# Nanobody changes against a Jannaschia DUF3572 protein

The site on this DUF3572 domain-containing protein from Jannaschia posed a problem of mixed chemistry. Its helices placed leucine, valine, alanine and glycine beside acidic side chains and arginines, so a binder had to cover nonpolar surface while accommodating the charges around it.

Target sequence, possibly one domain of the protein: MTQDHAEVIALGALGWLAEADLLDTFMSATGAERDAIRAAAESPEFLGAVLDFALMDDTWVRGICDAQNLSYDSLLRARAALPGGDLPHWT

Starting nanobody (VHH): QVQLQESGGGLVQPGGSLRLSCAASGSDISLSLVGWYRQAPGKQREPVAISRSEDRPVYAEPVKGRFTISRDNAQNKVYLQMNSLKPEDTAVYYCWLFDFDELEHSWGQGTQVTVSS

Numbering is sequential along each chain and follows no antibody scheme. Residues belong to the binder unless assigned to the target. Every structure and outcome here came from computation, and none from an assay. Each mutant was built on and compared with the reference, the best design up to that point.

## 1. p.Leu33Val and p.Ser53Gly

Leu33 in CDR1 rested on target Leu11, and Ser53 in CDR2 hydrogen-bonded to target Glu42. Predicted affinity after these changes was greatly reduced. Val33 only grazed target Ala41, and Gly53 had no steady partner. Valine was probably too short to reach the target's leucine, while glycine offered no hydroxyl.

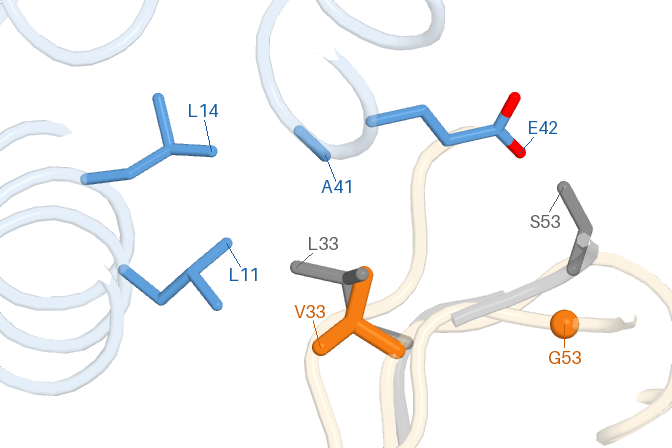
p.Leu33Val and p.Ser53Gly near target Leu11, Leu14, Ala41 and Glu42, with old side chains in gray, new ones in orange and target residues in blue. These views use one predicted model apiece and draw its polar contacts as dashes; a bond that most other predictions lack is treated as absent in the text.

## 2. p.Val58Ile and p.Phe100Tyr

Val58 in CDR2 lay against target Asp4, Glu7 and Val8, and Phe100 in CDR3 against target Ile37, Arg38 and Ala41. Carrying both changes, the binder formed a far weaker predicted interaction than the reference. Tyr100 kept its partners, but Ile58 left target Asp4, and Arg52 left target Leu11. Added bulk may have disturbed a close fit at either position.

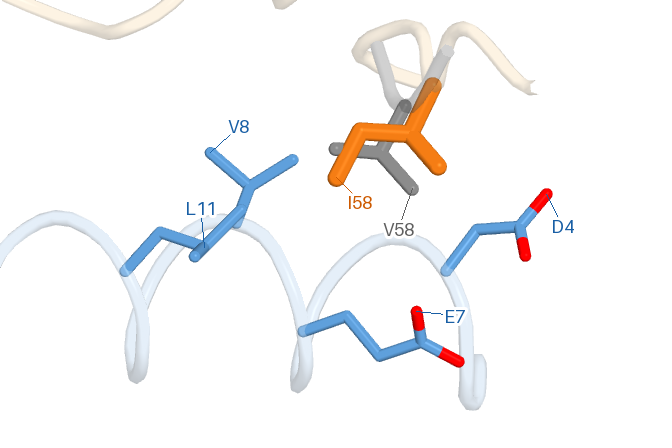
p.Val58Ile with target Asp4, Glu7, Val8 and Leu11.

## 3. p.Asp101Glu and p.Glu104Phe

In CDR3, the Asp101 backbone hydrogen-bonded to target Arg34, while Glu104 had no steady contact. Introducing these changes was predicted to lower binding. Glu101 kept the bond, and Phe104 merely brushed target Ala18, apparently burying little of its ring. In CDR2, backbone hydrogen bonds to target Ala41 and Glu42 were lost, and Asp55 moved against the like-charged target Glu42.

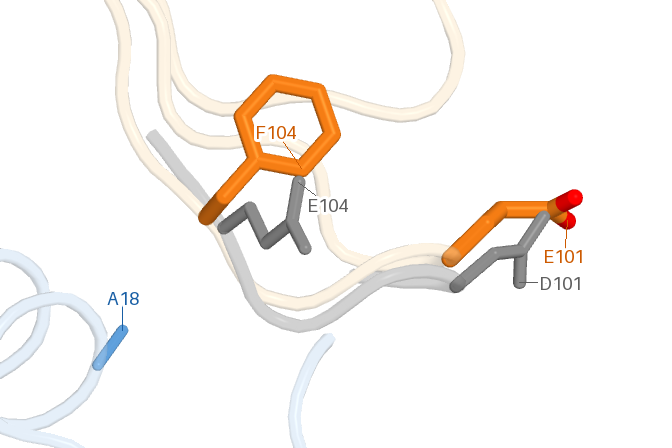
p.Asp101Glu and p.Glu104Phe with target Ala18.

## 4. p.Leu33Val and p.Arg56Ser

Leu33 contacted target Leu11, and Arg56 in CDR2 formed a salt bridge with target Glu7. The variant was predicted to bind much worse. Val33 had no stable contact, and Ser56 hydrogen-bonded to target Glu42 instead. A second large loss with valine cast suspicion on the shortened side chain at 33.

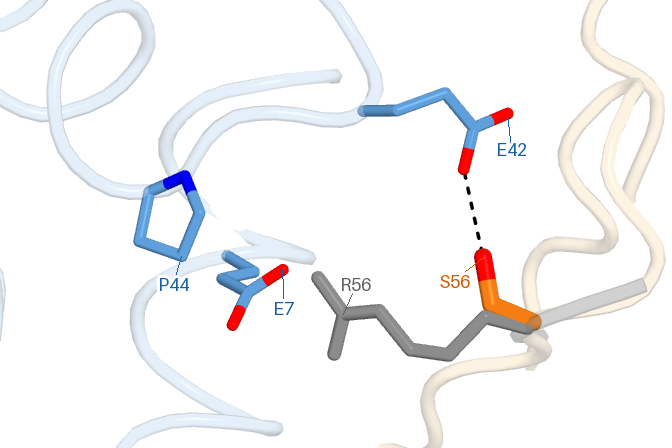
p.Arg56Ser with target Glu7, Glu42 and Pro44.

## 5. p.Leu31Ile and p.Arg52Lys

Leu31 in CDR1 leaned on target Arg38. Arg52 in CDR2 formed salt bridges with target Glu7 and Glu42, touched target Leu11 and hydrogen-bonded to the backbone of target Ala41. The sequence containing both changes bound more tightly in the model and became the reference. Ile31 stayed on target Arg38, while Lys52 kept the bridge to target Glu7 and hydrogen-bonded to the backbone of target Glu42. The slimmer cation may have fitted better, though the contacts did not clearly explain the gain.

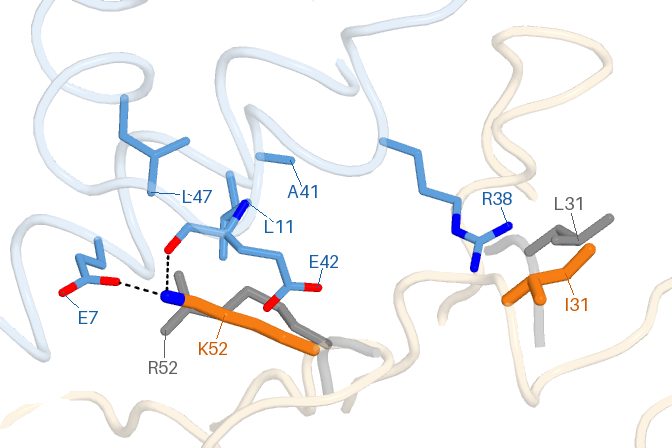
p.Arg52Lys and p.Leu31Ile with target Glu7, Leu11, Arg38, Ala41, Glu42 and Leu47.

## 6. p.Ile31Asp and p.Ser53Tyr

Ile31 lay against target Arg38, and Ser53 bonded to target Glu42 through both backbone and side chain. Modelled affinity after these changes was reduced. Asp31 formed no salt bridge and scarcely met target Arg38. Tyr53 lay across both target residues, keeping only the backbone bond, and Leu33 lost target Leu11. The ring may have wedged the loops away from that nonpolar patch.

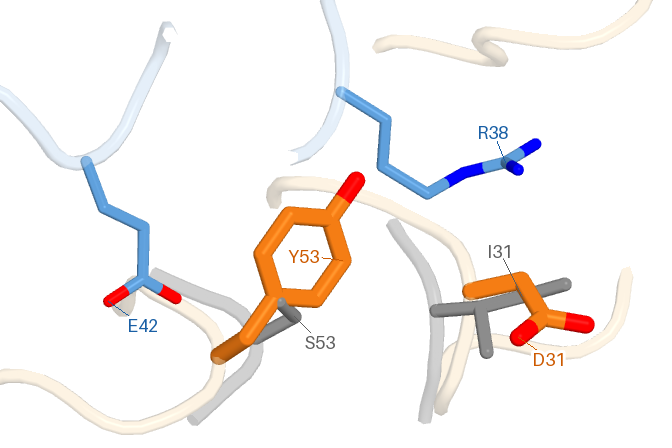
p.Ser53Tyr and p.Ile31Asp with target Arg38 and Glu42.

## 7. p.Glu54Asn and p.Tyr59His

In CDR2, Glu54 lightly touched target Glu42, and Tyr59 skimmed target Asp4, His5 and Val8. With these changes, the computed interaction was weaker than that of the reference. Asn54 settled against target Glu42 and His59 remained peripheral, while framework Arg45 lost its backbone bond to target Asn69. Removing an acid beside another acid might have been expected to help, and the local contacts left the loss unexplained.

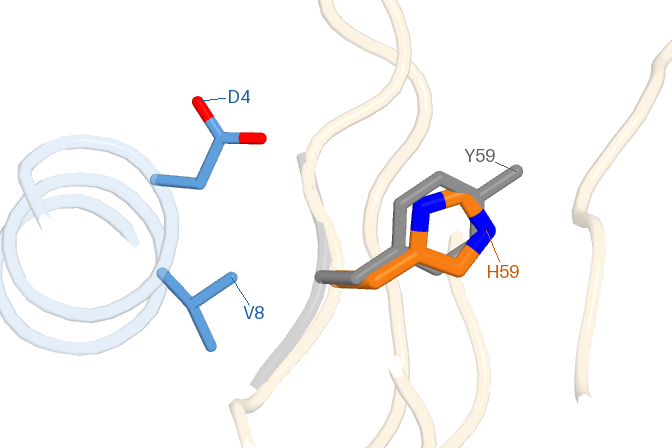
p.Tyr59His with target Asp4 and Val8.

## 8. p.Tyr59Trp and p.Phe100Gly

Tyr59 sat loosely by target Asp4, His5 and Val8, and Phe100 covered target Ile37, Arg38 and Ala41. Introducing the pair was predicted to lower binding sharply. Trp59 added no firm contact, and Gly100 only grazed target Arg38. Leu103 reached target Ile37, but probably could not make up for the missing ring.

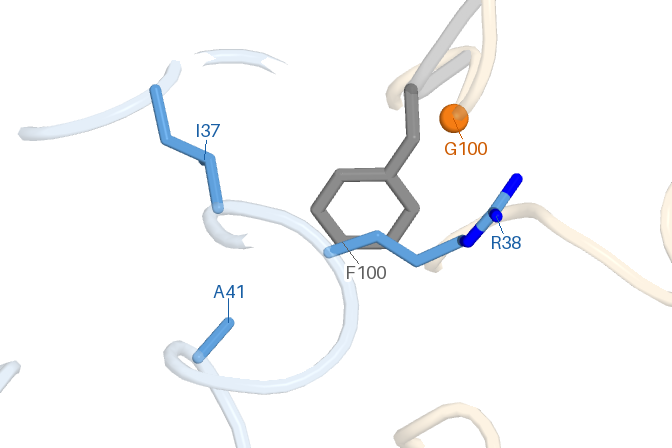
p.Phe100Gly with target Ile37, Arg38 and Ala41.

## 9. p.Val58Leu and p.Leu103Arg

Val58 contacted target Asp4, Glu7 and Val8, and Leu103 in CDR3 rested on target Leu23 and Arg34. This variant was predicted to bind far worse. Leu58 kept the same partners. Arg103 gained target Met27 and a salt bridge with target Asp24, but brought positive charge beside target Arg34. Asp101 lost its bond to that arginine and Phe98 left target Leu14, suggesting that CDR3 was unsettled.

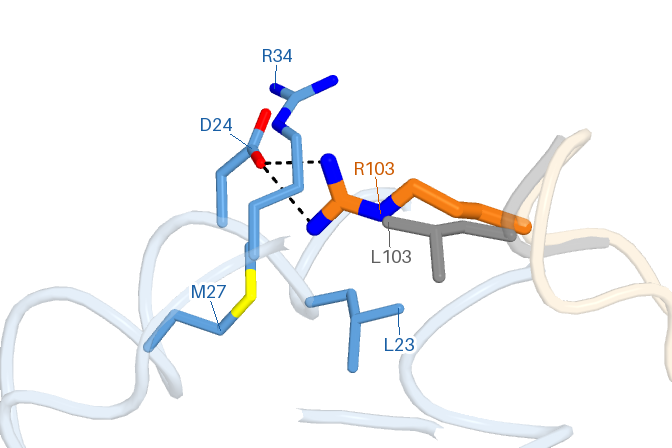
p.Leu103Arg with target Leu23, Asp24, Met27 and Arg34.

## 10. p.Pro57Leu and p.Leu103Trp

Pro57 in CDR2 just reached target Asp4, and Leu103 lay on target Leu23 and Arg34. The sequence containing these changes bound more loosely in the model. Leu57 stayed marginal, while Trp103 extended to target Met27 and Ile37. Phe98 again lost target Leu14, so a large residue at 103 may have gained contacts at its neighbor's expense.

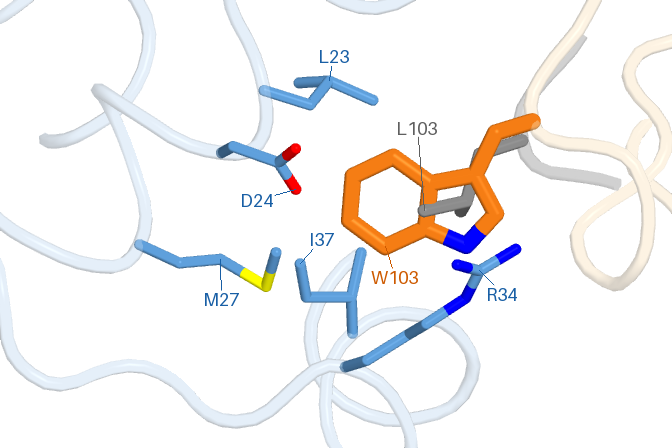
p.Leu103Trp with target Leu23, Asp24, Met27, Arg34 and Ile37.

## 11. p.Trp96Gly and p.Asp101Asn

Trp96 in CDR3 brushed target Leu11, and the Asp101 backbone bonded to target Arg34. Predicted affinity after these changes fell steeply. Gly96 had no steady partner, Asn101 lost the bond, and framework Ala60 and Glu61 lost contacts near the target's N terminus. The tryptophan may have supported the binding face from within, and the acid may have favored the nearby target arginine.

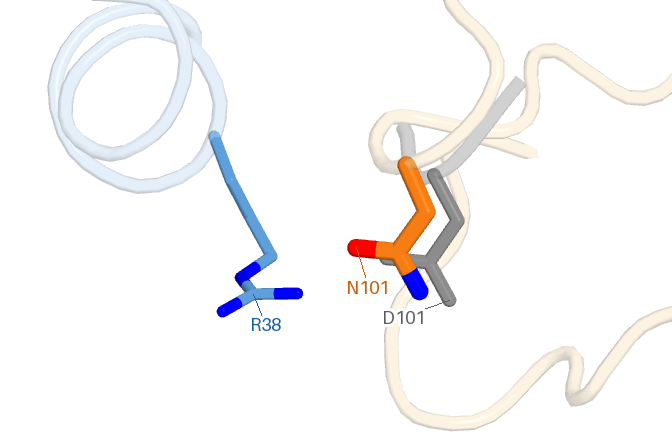
p.Asp101Asn with target Arg38.

## 12. p.Glu54Ser and p.Phe100Tyr

Glu54 was in slight contact with target Glu42, and Phe100 lay over target Ile37, Arg38 and Ala41. Carrying both changes, the binder made a weaker predicted interaction than the reference. Ser54 and Tyr100 both hydrogen-bonded to target Glu42, but the ring left target Ile37. The new bonds perhaps failed to repay the cost of stripping water from polar groups.

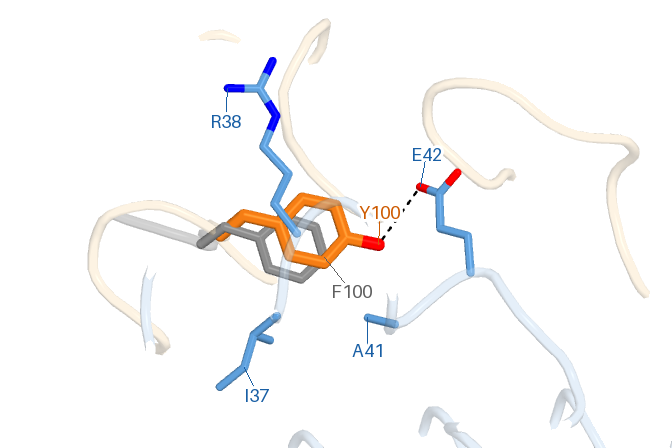
p.Phe100Tyr with target Ile37, Arg38, Ala41 and Glu42.

## 13. p.Ser53Asn and p.Phe98His

Ser53 hydrogen-bonded to target Glu42, and Phe98 in CDR3 covered target Leu14, Gly15 and Ala18. Introducing these changes was predicted to lower binding greatly. The complex could not be modelled reliably, so the new contacts were unknown. Polar histidine plausibly suited that nonpolar stretch poorly, although Asn53 could also have contributed.

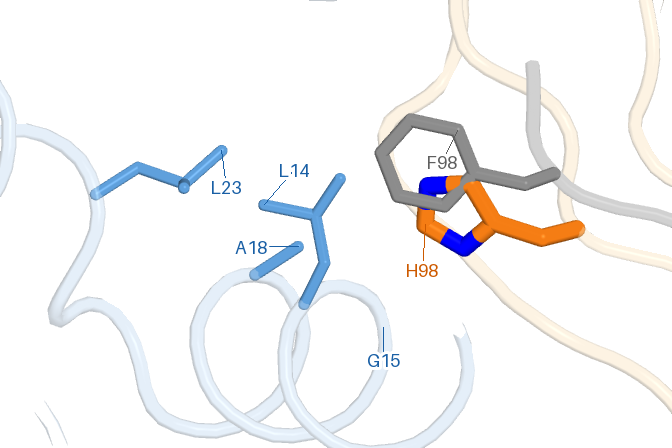
p.Phe98His with target Leu14, Gly15, Ala18 and Leu23.

## 14. p.Ile31Ala and p.Arg56Ser

Ile31 leaned on target Arg38, and in this reference Arg56 formed its salt bridge with target Asp4. The variant was predicted to bind about as well, and the reference was kept. Ala31 and Ser56 only skimmed target Arg38 and Glu42, respectively, while Tyr59 gained a backbone bond to target Asp4. Both original side chains seemed dispensable, pointing further to Val33 as the trouble in mutant 4.

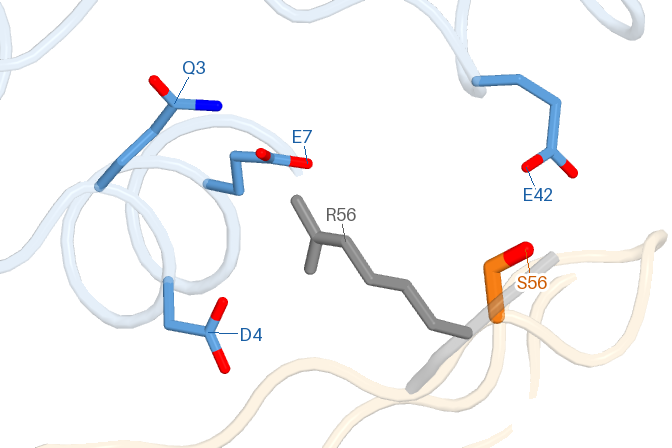
p.Arg56Ser with target Gln3, Asp4, Glu7 and Glu42.

## 15. p.Leu33Asp and p.Val58Thr

Leu33 met target Leu11, and Val58 sat on target Asp4, Glu7 and Val8. The sequence containing both changes bound far more loosely in the model. The binder shifted, leaving Asp33 near the like-charged target Glu42 and Thr58 on target Asp4 alone. Framework contacts with target Asn69 disappeared. Making two nonpolar contacts polar probably removed support for the original placement.

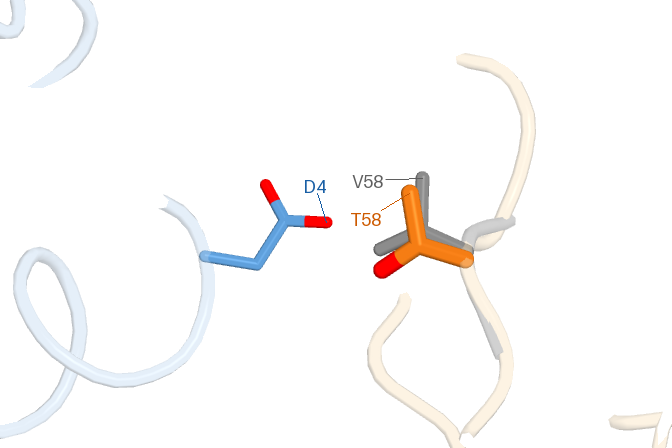
p.Val58Thr with target Asp4, the old binder laid onto the new pose.

## 16. p.Val58Leu and p.Phe100Leu

Val58 touched target Asp4, Glu7 and Val8, and Phe100 touched target Ile37, Arg38 and Ala41. Computed affinity after these changes was much reduced. Leu58 retained its partners, but Leu100 made only glancing contacts, and Ile31 left target Arg38. Leucine apparently could not replace the flat ring, though Leu58, also present in mutant 9, may have shared the blame.

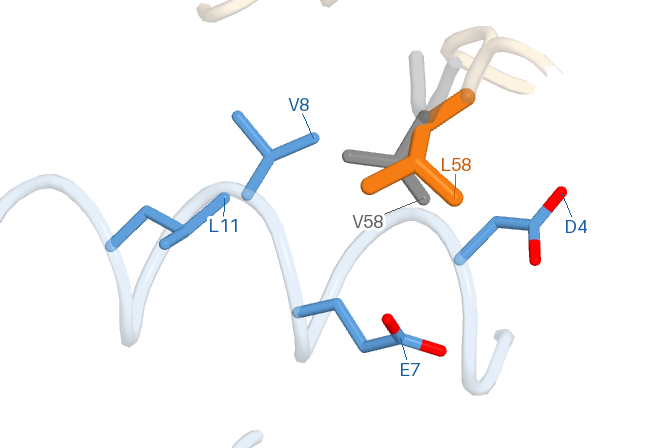
p.Val58Leu with target Asp4, Glu7, Val8 and Leu11.

## 17. p.Phe100Tyr and p.His105Lys

Phe100 rested on target Ile37, Arg38 and Ala41. His105 in CDR3 lay on target Gly15 and hydrogen-bonded to target Glu19. With both changes, the predicted interaction was far weaker than that of the reference. Lys105 formed a salt bridge with target Glu19, while Tyr100 again exchanged target Ile37 for a bond to target Glu42. Tyrosine had now accompanied three losses, suggesting that its hydroxyl was unwelcome.

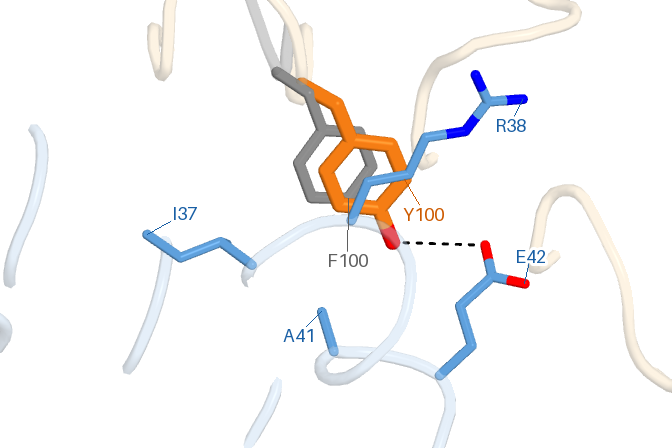
p.Phe100Tyr with target Ile37, Arg38, Ala41 and Glu42.

## 18. p.Pro57Ala and p.His105Gln

Pro57 grazed target Asp4, and His105 contacted target Gly15 and Glu19. Introducing these changes was predicted to raise binding, and the mutant became the reference. Ala57 remained marginal, and Gln105 kept only target Gly15. Ser53 lost its bonds to target Glu42, but Arg56 bridged to that acid and Asp55 moved away from it. The Ser30 and Tyr59 backbones bonded to target Arg38 and Asp4, respectively. Removing proline may have let CDR2 settle differently, although neither change was tested alone.

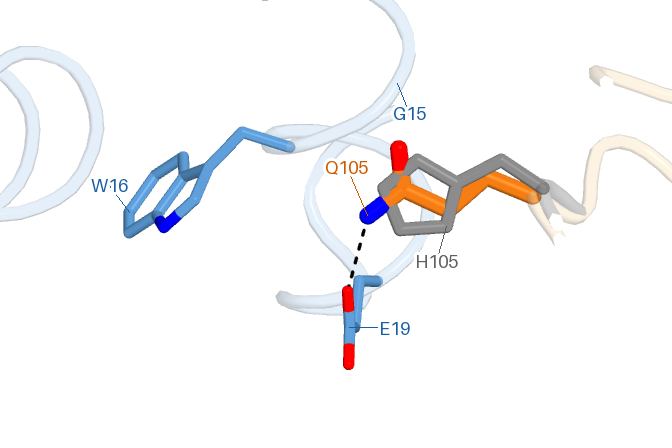
p.His105Gln with target Gly15, Trp16 and Glu19.

## What the predictions favored

The best design was mutant 18, which carried p.Leu31Ile, p.Arg52Lys, p.Pro57Ala and p.His105Gln. It had a confidently modelled interface and was predicted to bind better than the start.

Final sequence: QVQLQESGGGLVQPGGSLRLSCAASGSDISISLVGWYRQAPGKQREPVAISKSEDRAVYAEPVKGRFTISRDNAQNKVYLQMNSLKPEDTAVYYCWLFDFDELEQSWGQGTQVTVSS

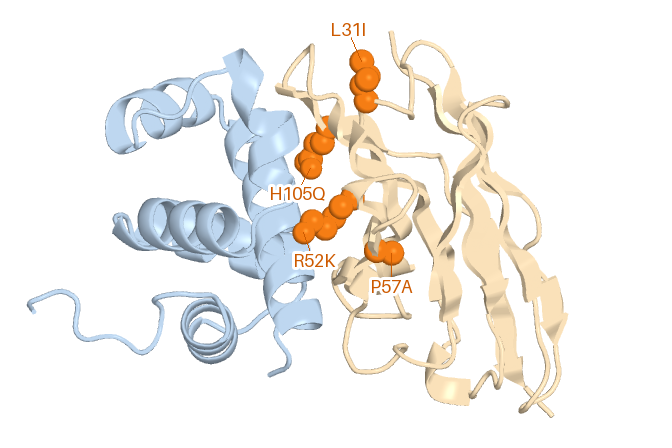
The whole final complex, with the target in pale blue, the binder in pale orange and side chains that differ from the start as orange spheres.

Because changes came in pairs, preferences at single positions remained inferences. The predictions favored closely fitted nonpolar side chains: Leu33 on target Leu11, Val58 by target Val8, Phe98 over target Leu14, Gly15 and Ala18, Phe100 over target Ile37, Arg38 and Ala41, and Leu103 on target Leu23 and Arg34.

Around these, they favored a cation at 52, with lysine bridging to target Glu7, and retention of Ser53, Trp96 and Asp101. Framework residues extended the interface to the target's N terminus, Gln68 and Asn69. Positions 31 and 56 tolerated small residues together, and the best design had alanine at 57 and neutral glutamine at 105.

The predictions argued against shortening or charging position 33, replacing Val58 even conservatively, altering either phenylalanine, and enlarging position 103. Extra salt bridges or hydrogen bonds did not rescue mutants that disturbed this nonpolar fit.